Student: The target is a glycoside hydrolase family 88 protein from Micromonospora chalcea.

Target sequence: MYAARWDEDRGELDRPGPWGTGNGWVVAGIARALRLAPEWPGPLRAELAGHAEEVLTACLAYRGADGLFPDVLDDPAAFREANTAQLLGYAALTGVADGWLPRSWYDVGADLLAAAGRRVDGYGRVTGVSGAPDFAAPGISPEAQACHLLGHAALRSAQDSLSPG

Starting nanobody: QVQLQESGGGLVQPGGSLRLSCAASGDTKSLFIQGWYRQAPGHQRELVAVKFMFMGEYYTESVKGRFTISRDNARKMVYLQMNSLKPEDTAVYYCNAQPLHIEGGHFGFDAYWGQGTQVTVSS

Predicted starting complex, target first:
């Protein structure tokens, strides 16, 4: 689990504490990289898959009764942030679909997407996410909408991978 | 978009050292993965070393203990320190960067490449 958001422009940590969407981005990025770099050596692929599962597992310890996560994972007073669930769900379902996570992650991933789905408003927008400009307060964001679509595509891929035909 | 420029290649005797540099410019936010690849004549491009924002480094087996990848985040520089060079390390070395971002409802996982820098190890 990662402690803070990295500030690429300053080369230093930007936010204190384990940022939920930051950890989500790490595991989602690993899932995407494994898809796009099939030529990477098996040991590297195994190390990345193990790391993704480790981060997924660590983040799940902070999942609340609503199925979602605080914006800062170890701060129960932080607002209930929905995009973390979408990112973790995407990674879990993609890992199942692509065969680098155990099949037991399917239900976990599907439940995470369902929890985030309860934050979709009457206009189809995912609400209660870290939004621009500073990603420190609840709102909506294009990133969350894209993650909603990616998560549900990953769900479909995982369902197909588990079906006999 | 990201532009990458390698430098530091050259001719060196076996056992020698070189330090390759990769300068990144443009939209360098969220450089999720940065790495070095190499290509010898008649061979496919191969991974040499890669550095992840979220974890340590990976080195292909033939260079472990001899090569070190490092990053200067403030200057947007990635380095490959190459020690104990062997003739089989002769290749064009390419810098690679892979930012992670969302574009048009998709994860953008672009791979950007430099133009390469020649390393020649010969007696």

All structures here are predicted, and the binding outcomes are computed from them rather than measured.

For the first round, estimate whether F52V+F54P+Y58L improves, impairs or maintains binding.

Tutor: It likely impairs predicted binding. In the binder's CDR2, Phe52 lies against target Trp40, Leu44 and Leu48, while valine reaches only Leu48. Binder Phe54 contacts target Tyr2, Val26, Ile30, Leu48 and His51; proline keeps only Val26 and loses a backbone hydrogen bond to Tyr2. Leu58 trades target Pro41 for Glu47 and Leu48 as the binder shifts. Losing aromatic bulk may leave this largely nonpolar patch poorly covered.

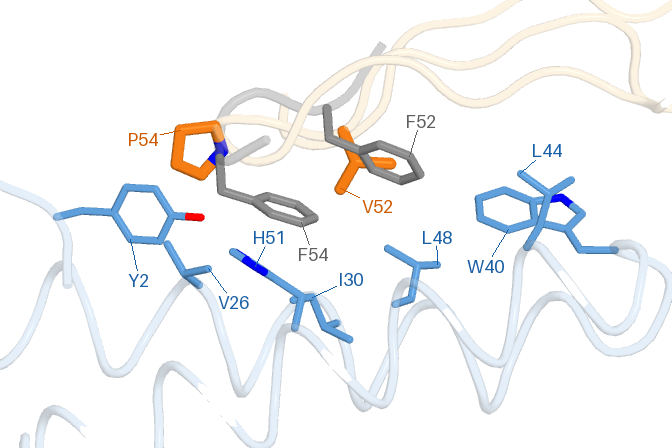
F54P+F52V, with old side chains gray, new ones orange, and target residues including Tyr2, Val26 and Trp40 blue. Dashes in these pictures mark polar contacts in a single prediction; the discussion ignores those that don't recur across predictions.

Student: Does F52M+F54L favour or disfavour binding?

Tutor: The prediction disfavours it. Binder Met52 holds only target Leu48. Leu54 preserves the hydrogen bond but leaves the target's helical residues for Leu13. Being hydrophobic is apparently not enough for this pair, and shape may matter too.

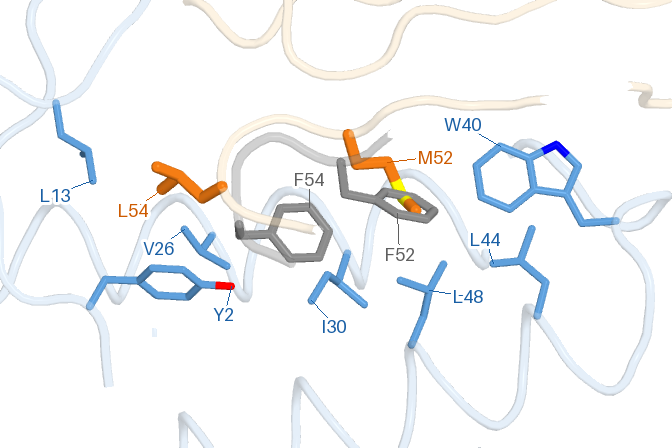
F54L+F52M near target Tyr2, Leu13, Trp40 and Leu48.

Student: Real talk, is L31V+F52V+M53L bad news?

Tutor: Yes, predicted binding suffers. Binder Val52 again misses target Trp40 and Leu44, and the unchanged Phe54 loses much of its packing. Leu53 only grazes target Trp6, where methionine nestles, and Val31 in CDR1 adds just a brush with target Glu8.

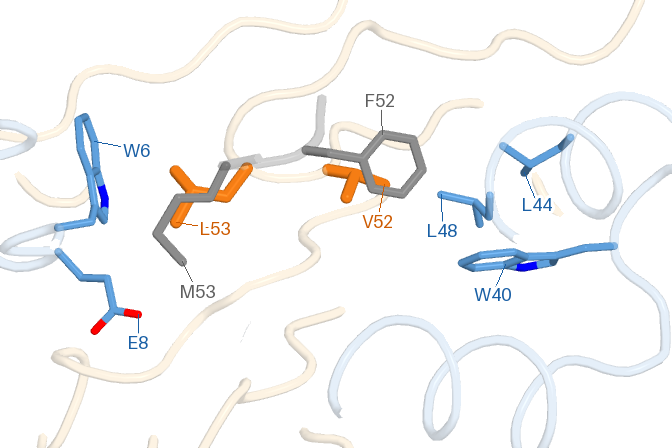
F52V+M53L near target Trp6, Trp40 and Leu48.

Student: Should I prioritize F52L+I102L?

Tutor: No, modelled binding falls. Binder Leu52 also retains only target Leu48. In CDR3, Ile102 rests on target Trp25, Glu143 and Ala146, whereas leucine just skims Glu143. These rounds all remove Phe52, which suggests its ring matters, though none isolates it.

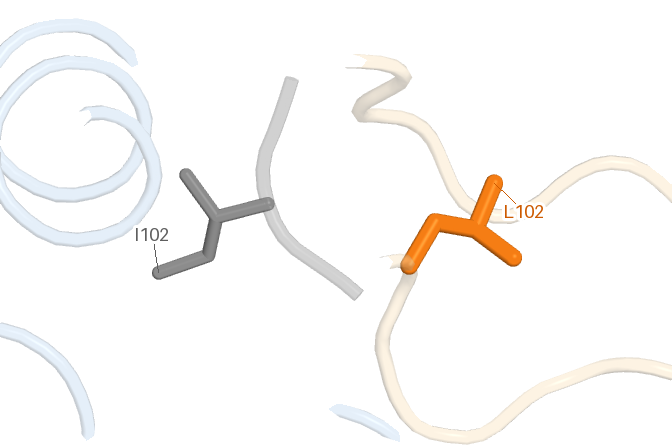
I102L, with the old binder laid onto the new pose.

Student: Does K29S+G56K+F109L weaken or strengthen the association?

Tutor: It strengthens it in the prediction, making this the running best. Binder Leu109 keeps phenylalanine's contacts with target Arg32, Ala33 and Leu36. Ser29 gives up faint contacts with target Glu8 and Asp9, while Lys56 brings a positive charge just within reach of target Glu47. Binder Met55 also gains target Leu48. These modest changes don't single out a cause.

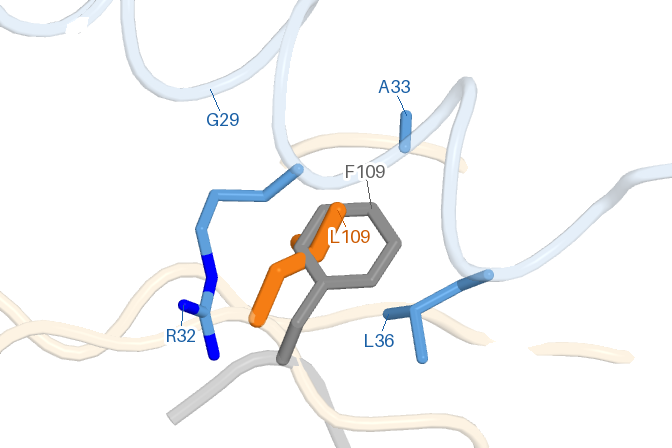
F109L beside target Arg32, Ala33 and Leu36.

Student: True or false: with F54L+G105S+F107L, the binder no longer binds as well as the running best.

Tutor: False; predicted binding is about the same, and the swaps aren't kept. The binder shifts, and Leu54 again exchanges its helical contacts for target Leu13. Ser105 gains target Leu149, and Leu107 keeps target Trp25, Ala28 and Leu150 while adding a backbone hydrogen bond to Arg32. Gains in CDR3 may offset losses in CDR2.

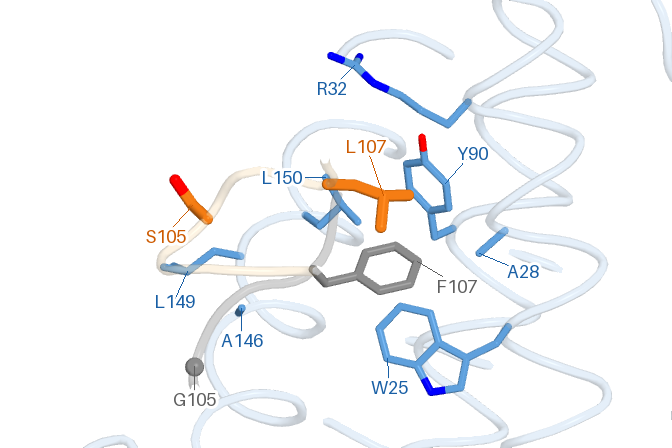
F107L+G105S near target Trp25, Arg32, Leu149 and Leu150.

Student: What is your estimate for I33F+F54P+I102L?

Tutor: It likely impairs binding, by a large predicted margin. In a shifted pose, binder Phe33 adds target Gly29 and Ala33, and Leu102 adds Glu143 and Ala146. But Pro54 touches only target Trp6. Proline lacks both an aromatic ring and a backbone NH, which may explain the lost packing and hydrogen bond.

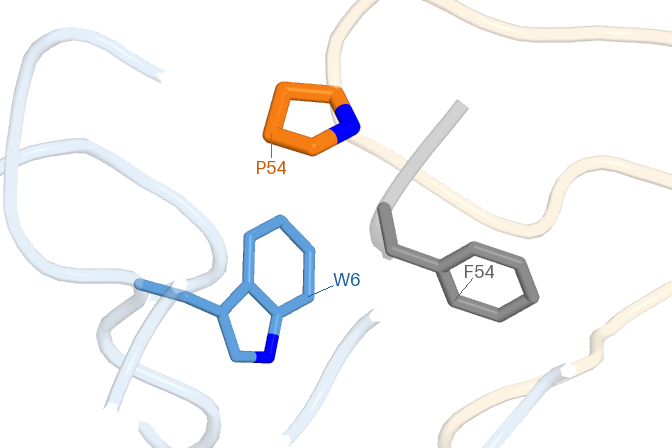
F54P near target Trp6, with the old binder laid onto the new pose.

Student: Comment on whether Y58L+H106E favours or disfavours binding.

Tutor: It favours predicted binding, so both swaps join the running best. Binder His106 only grazes target Glu143, whereas glutamate forms a salt bridge with Arg32, hydrogen-bonds to Tyr90 and leans on Leu150. Binder Leu58 extends from target Leu44 to Glu47 and Leu48 as the pose adjusts. Pairing opposite charges is a plausible benefit, but either swap could contribute.

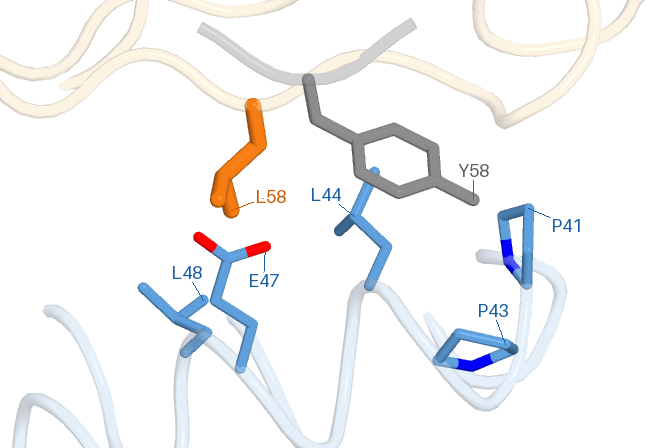
Y58L beside target Leu44, Glu47 and Leu48.

Student: Is F32V+M53I bad news for binding?

Tutor: Yes, computed binding suffers badly. In CDR1, Phe32 covers target Val26 and Gly29, but valine makes no lasting contact. Glycine leaves room on a helix face that a large ring may fill. Binder Ile53 merely trades a light touch on target Trp6 for one on Val26, and the binder moves.

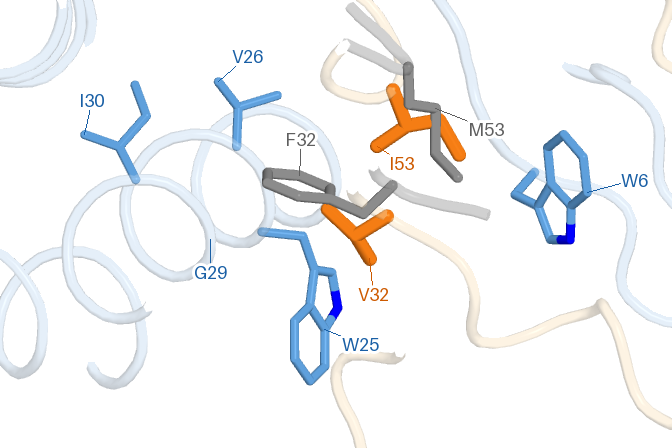
F32V+M53I near target Trp6, Val26 and Gly29.

Student: Should K56L+L100N+F107L be a priority to make?

Tutor: No, predicted binding falls sharply and the pose changes. Binder Lys56 now has a salt bridge with target Glu47, which leucine cannot form. Polar Asn100 keeps target Trp25 but loses Gly29. Leu107 loses target Ala28, Leu87 and the hydrogen bond to Arg32. F107L also appears in a neutral round, so it may not be the main culprit.

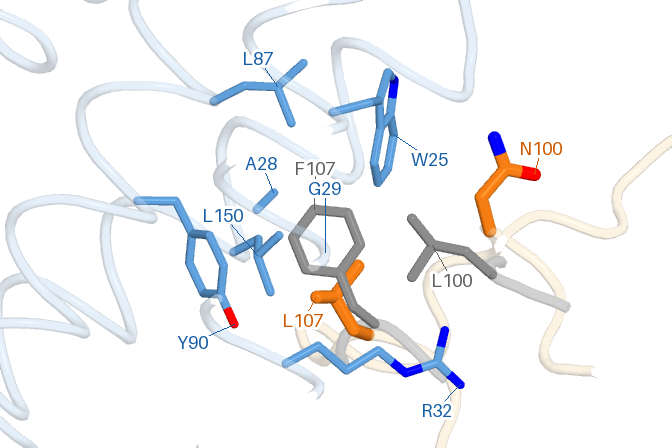
F107L+L100N near target Trp25, Gly29, Arg32 and Leu87.

Student: Does F32K+K56Y strengthen or weaken the association?

Tutor: It greatly weakens it in the model. Binder Lys32 loses target Val26 and Gly29, a nonpolar spot that probably suits a charge poorly. Tyr56 finds target Tyr2, Ile30 and Leu48 in a rearranged pose but forfeits the salt bridge. New contacts evidently don't guarantee a better design.

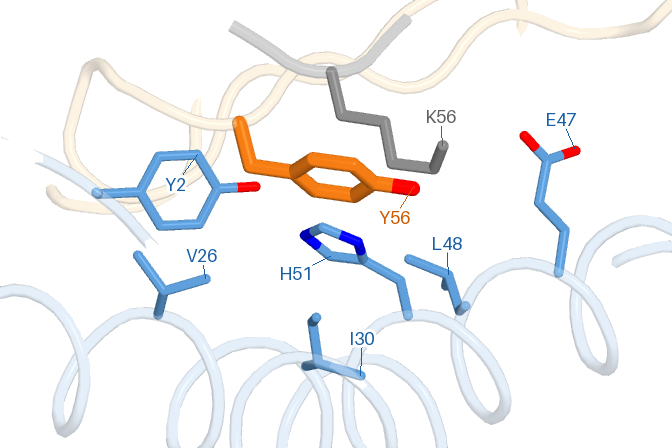
K56Y near target Tyr2, Ile30, Glu47 and His51.

Student: True or false: F54S+E106S binds less well than the running best.

Tutor: True, it is expected to bind far less well. The binder shifts, with Ser54 letting go of target Val26, Ile30 and His51, and Ser106 losing the bonds to target Arg32 and Tyr90. Serine seems too small for either job, and it lacks glutamate's charge.

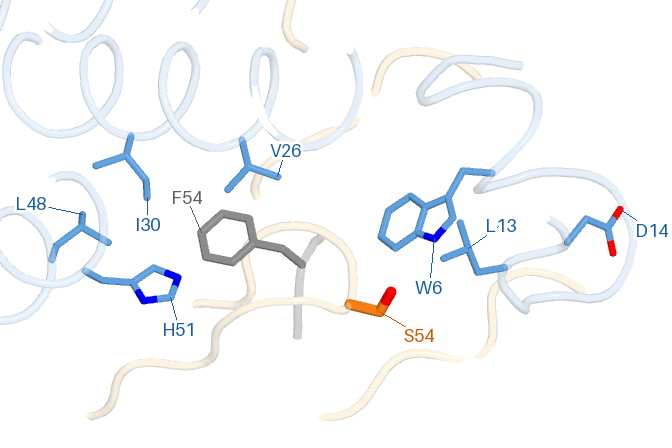
F54S near target Val26, Ile30 and His51.

Student: Estimate what F52K+L58R does to binding.

Tutor: It likely impairs it severely, and the prediction finds no reliable placement for the binder. In the running best, Phe52 and Leu58 together cover target Trp40, Leu44, Glu47 and Leu48. Burying two positive charges on this mostly oily surface is probably costly, though the new contacts are unknown.

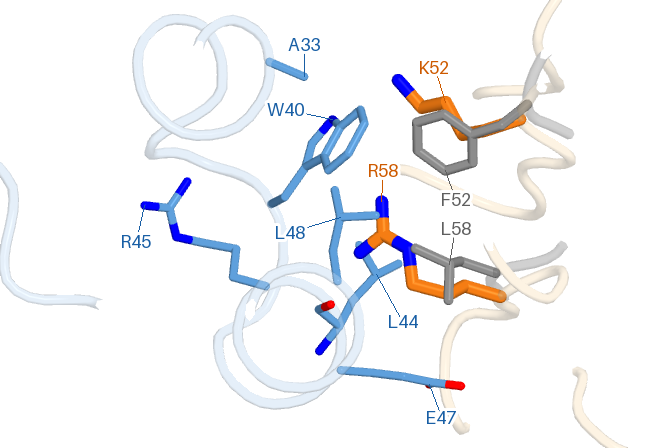
F52K+L58R laid onto the earlier pose, near target Trp40, Leu44 and Leu48.

Student: Is binding favoured or disfavoured by F32D+F107P+L109M?

Tutor: It is strongly disfavoured in the prediction. Binder Phe107 sits among target Trp25, Ala28, Arg32, Leu87, Tyr90 and Leu150, while proline reaches only Leu36. Neither Asp32 nor Met109 stays in contact as the binder moves, so the damage may come from both CDR1 and CDR3.

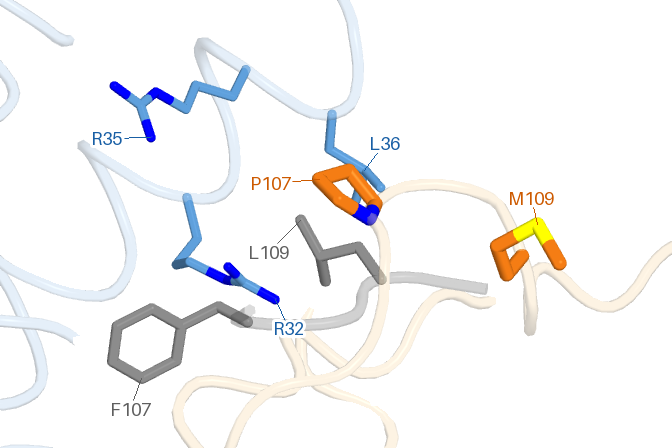
F107P+L109M near target Arg32, Arg35 and Leu36, with the old binder laid onto the new pose.

Student: Frankly, is G105A+F107S bad news?

Tutor: Yes, modelled binding suffers heavily. Binder Ser107 keeps none of the ring's contacts, and the pose changes. Position 105 only brushes the target, at Leu150 before and Arg32 after, so losing the large hydrophobic side chain is the likelier cause.

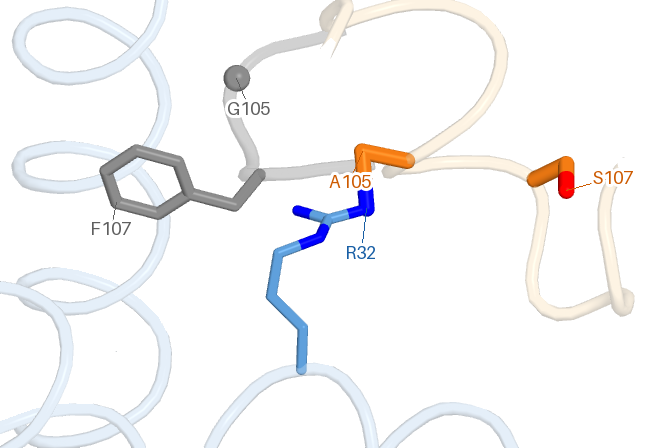
F107S+G105A near target Arg32, with the old binder laid onto the new pose.

Student: Should I prioritize D27E+Y59W?

Tutor: There's no particular reason to; predicted binding is about unchanged, and the running best stays. Binder position 27 has no stable contact with either side chain, and Trp59 loses only tyrosine's faint touch on target Leu44. Both seem peripheral, although some contacts elsewhere change.

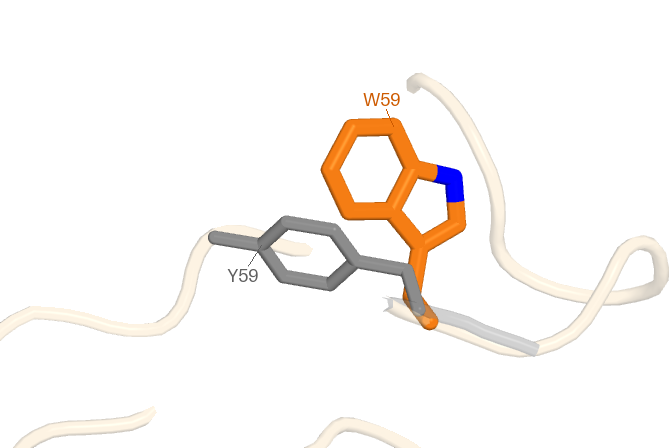
Y59W, with no target residue close enough to draw.

Student: Which design is best overall?

Tutor: The one carrying K29S+G56K+Y58L+H106E+F109L. It is predicted to bind far better than the start, with a confidently modelled interface.

Its sequence: QVQLQESGGGLVQPGGSLRLSCAASGDTSSLFIQGWYRQAPGHQRELVAVKFMFMKELYTESVKGRFTISRDNARKMVYLQMNSLKPEDTAVYYCNAQPLHIEGGEFGLDAYWGQGTQVTVSS

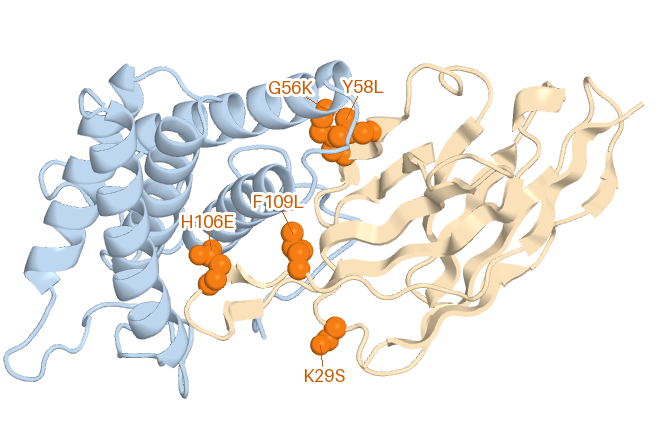
The final complex, with the target pale blue, the binder pale orange and side chains that differ from the start as orange spheres.

Student: What does this target want from a binder?

Tutor: The predictions favour hydrophobic cover over its helices, supported by matched charges. Since the swaps come in groups, each position's role is an inference.

They favour aromatic rings at binder Phe32, over target Val26 and Gly29; at Phe52, on Trp40 and Leu48; at Phe54, on Val26, Ile30 and His51; and at Phe107, among Trp25, Tyr90 and Leu150. Aliphatic side chains suit binder Leu58, beside target Leu44; Leu100 and Ile102, on Trp25; and Leu109, on Arg32 and Ala33. For charges, they favour binder Lys56 facing target Glu47 and binder Glu106 facing target Arg32.

They disfavour designs that replace those rings with small, charged or proline residues, or that break the salt bridges. Leucine at 54 and 107 is tolerated in one combination, but every variant lacking Phe52 fares worse.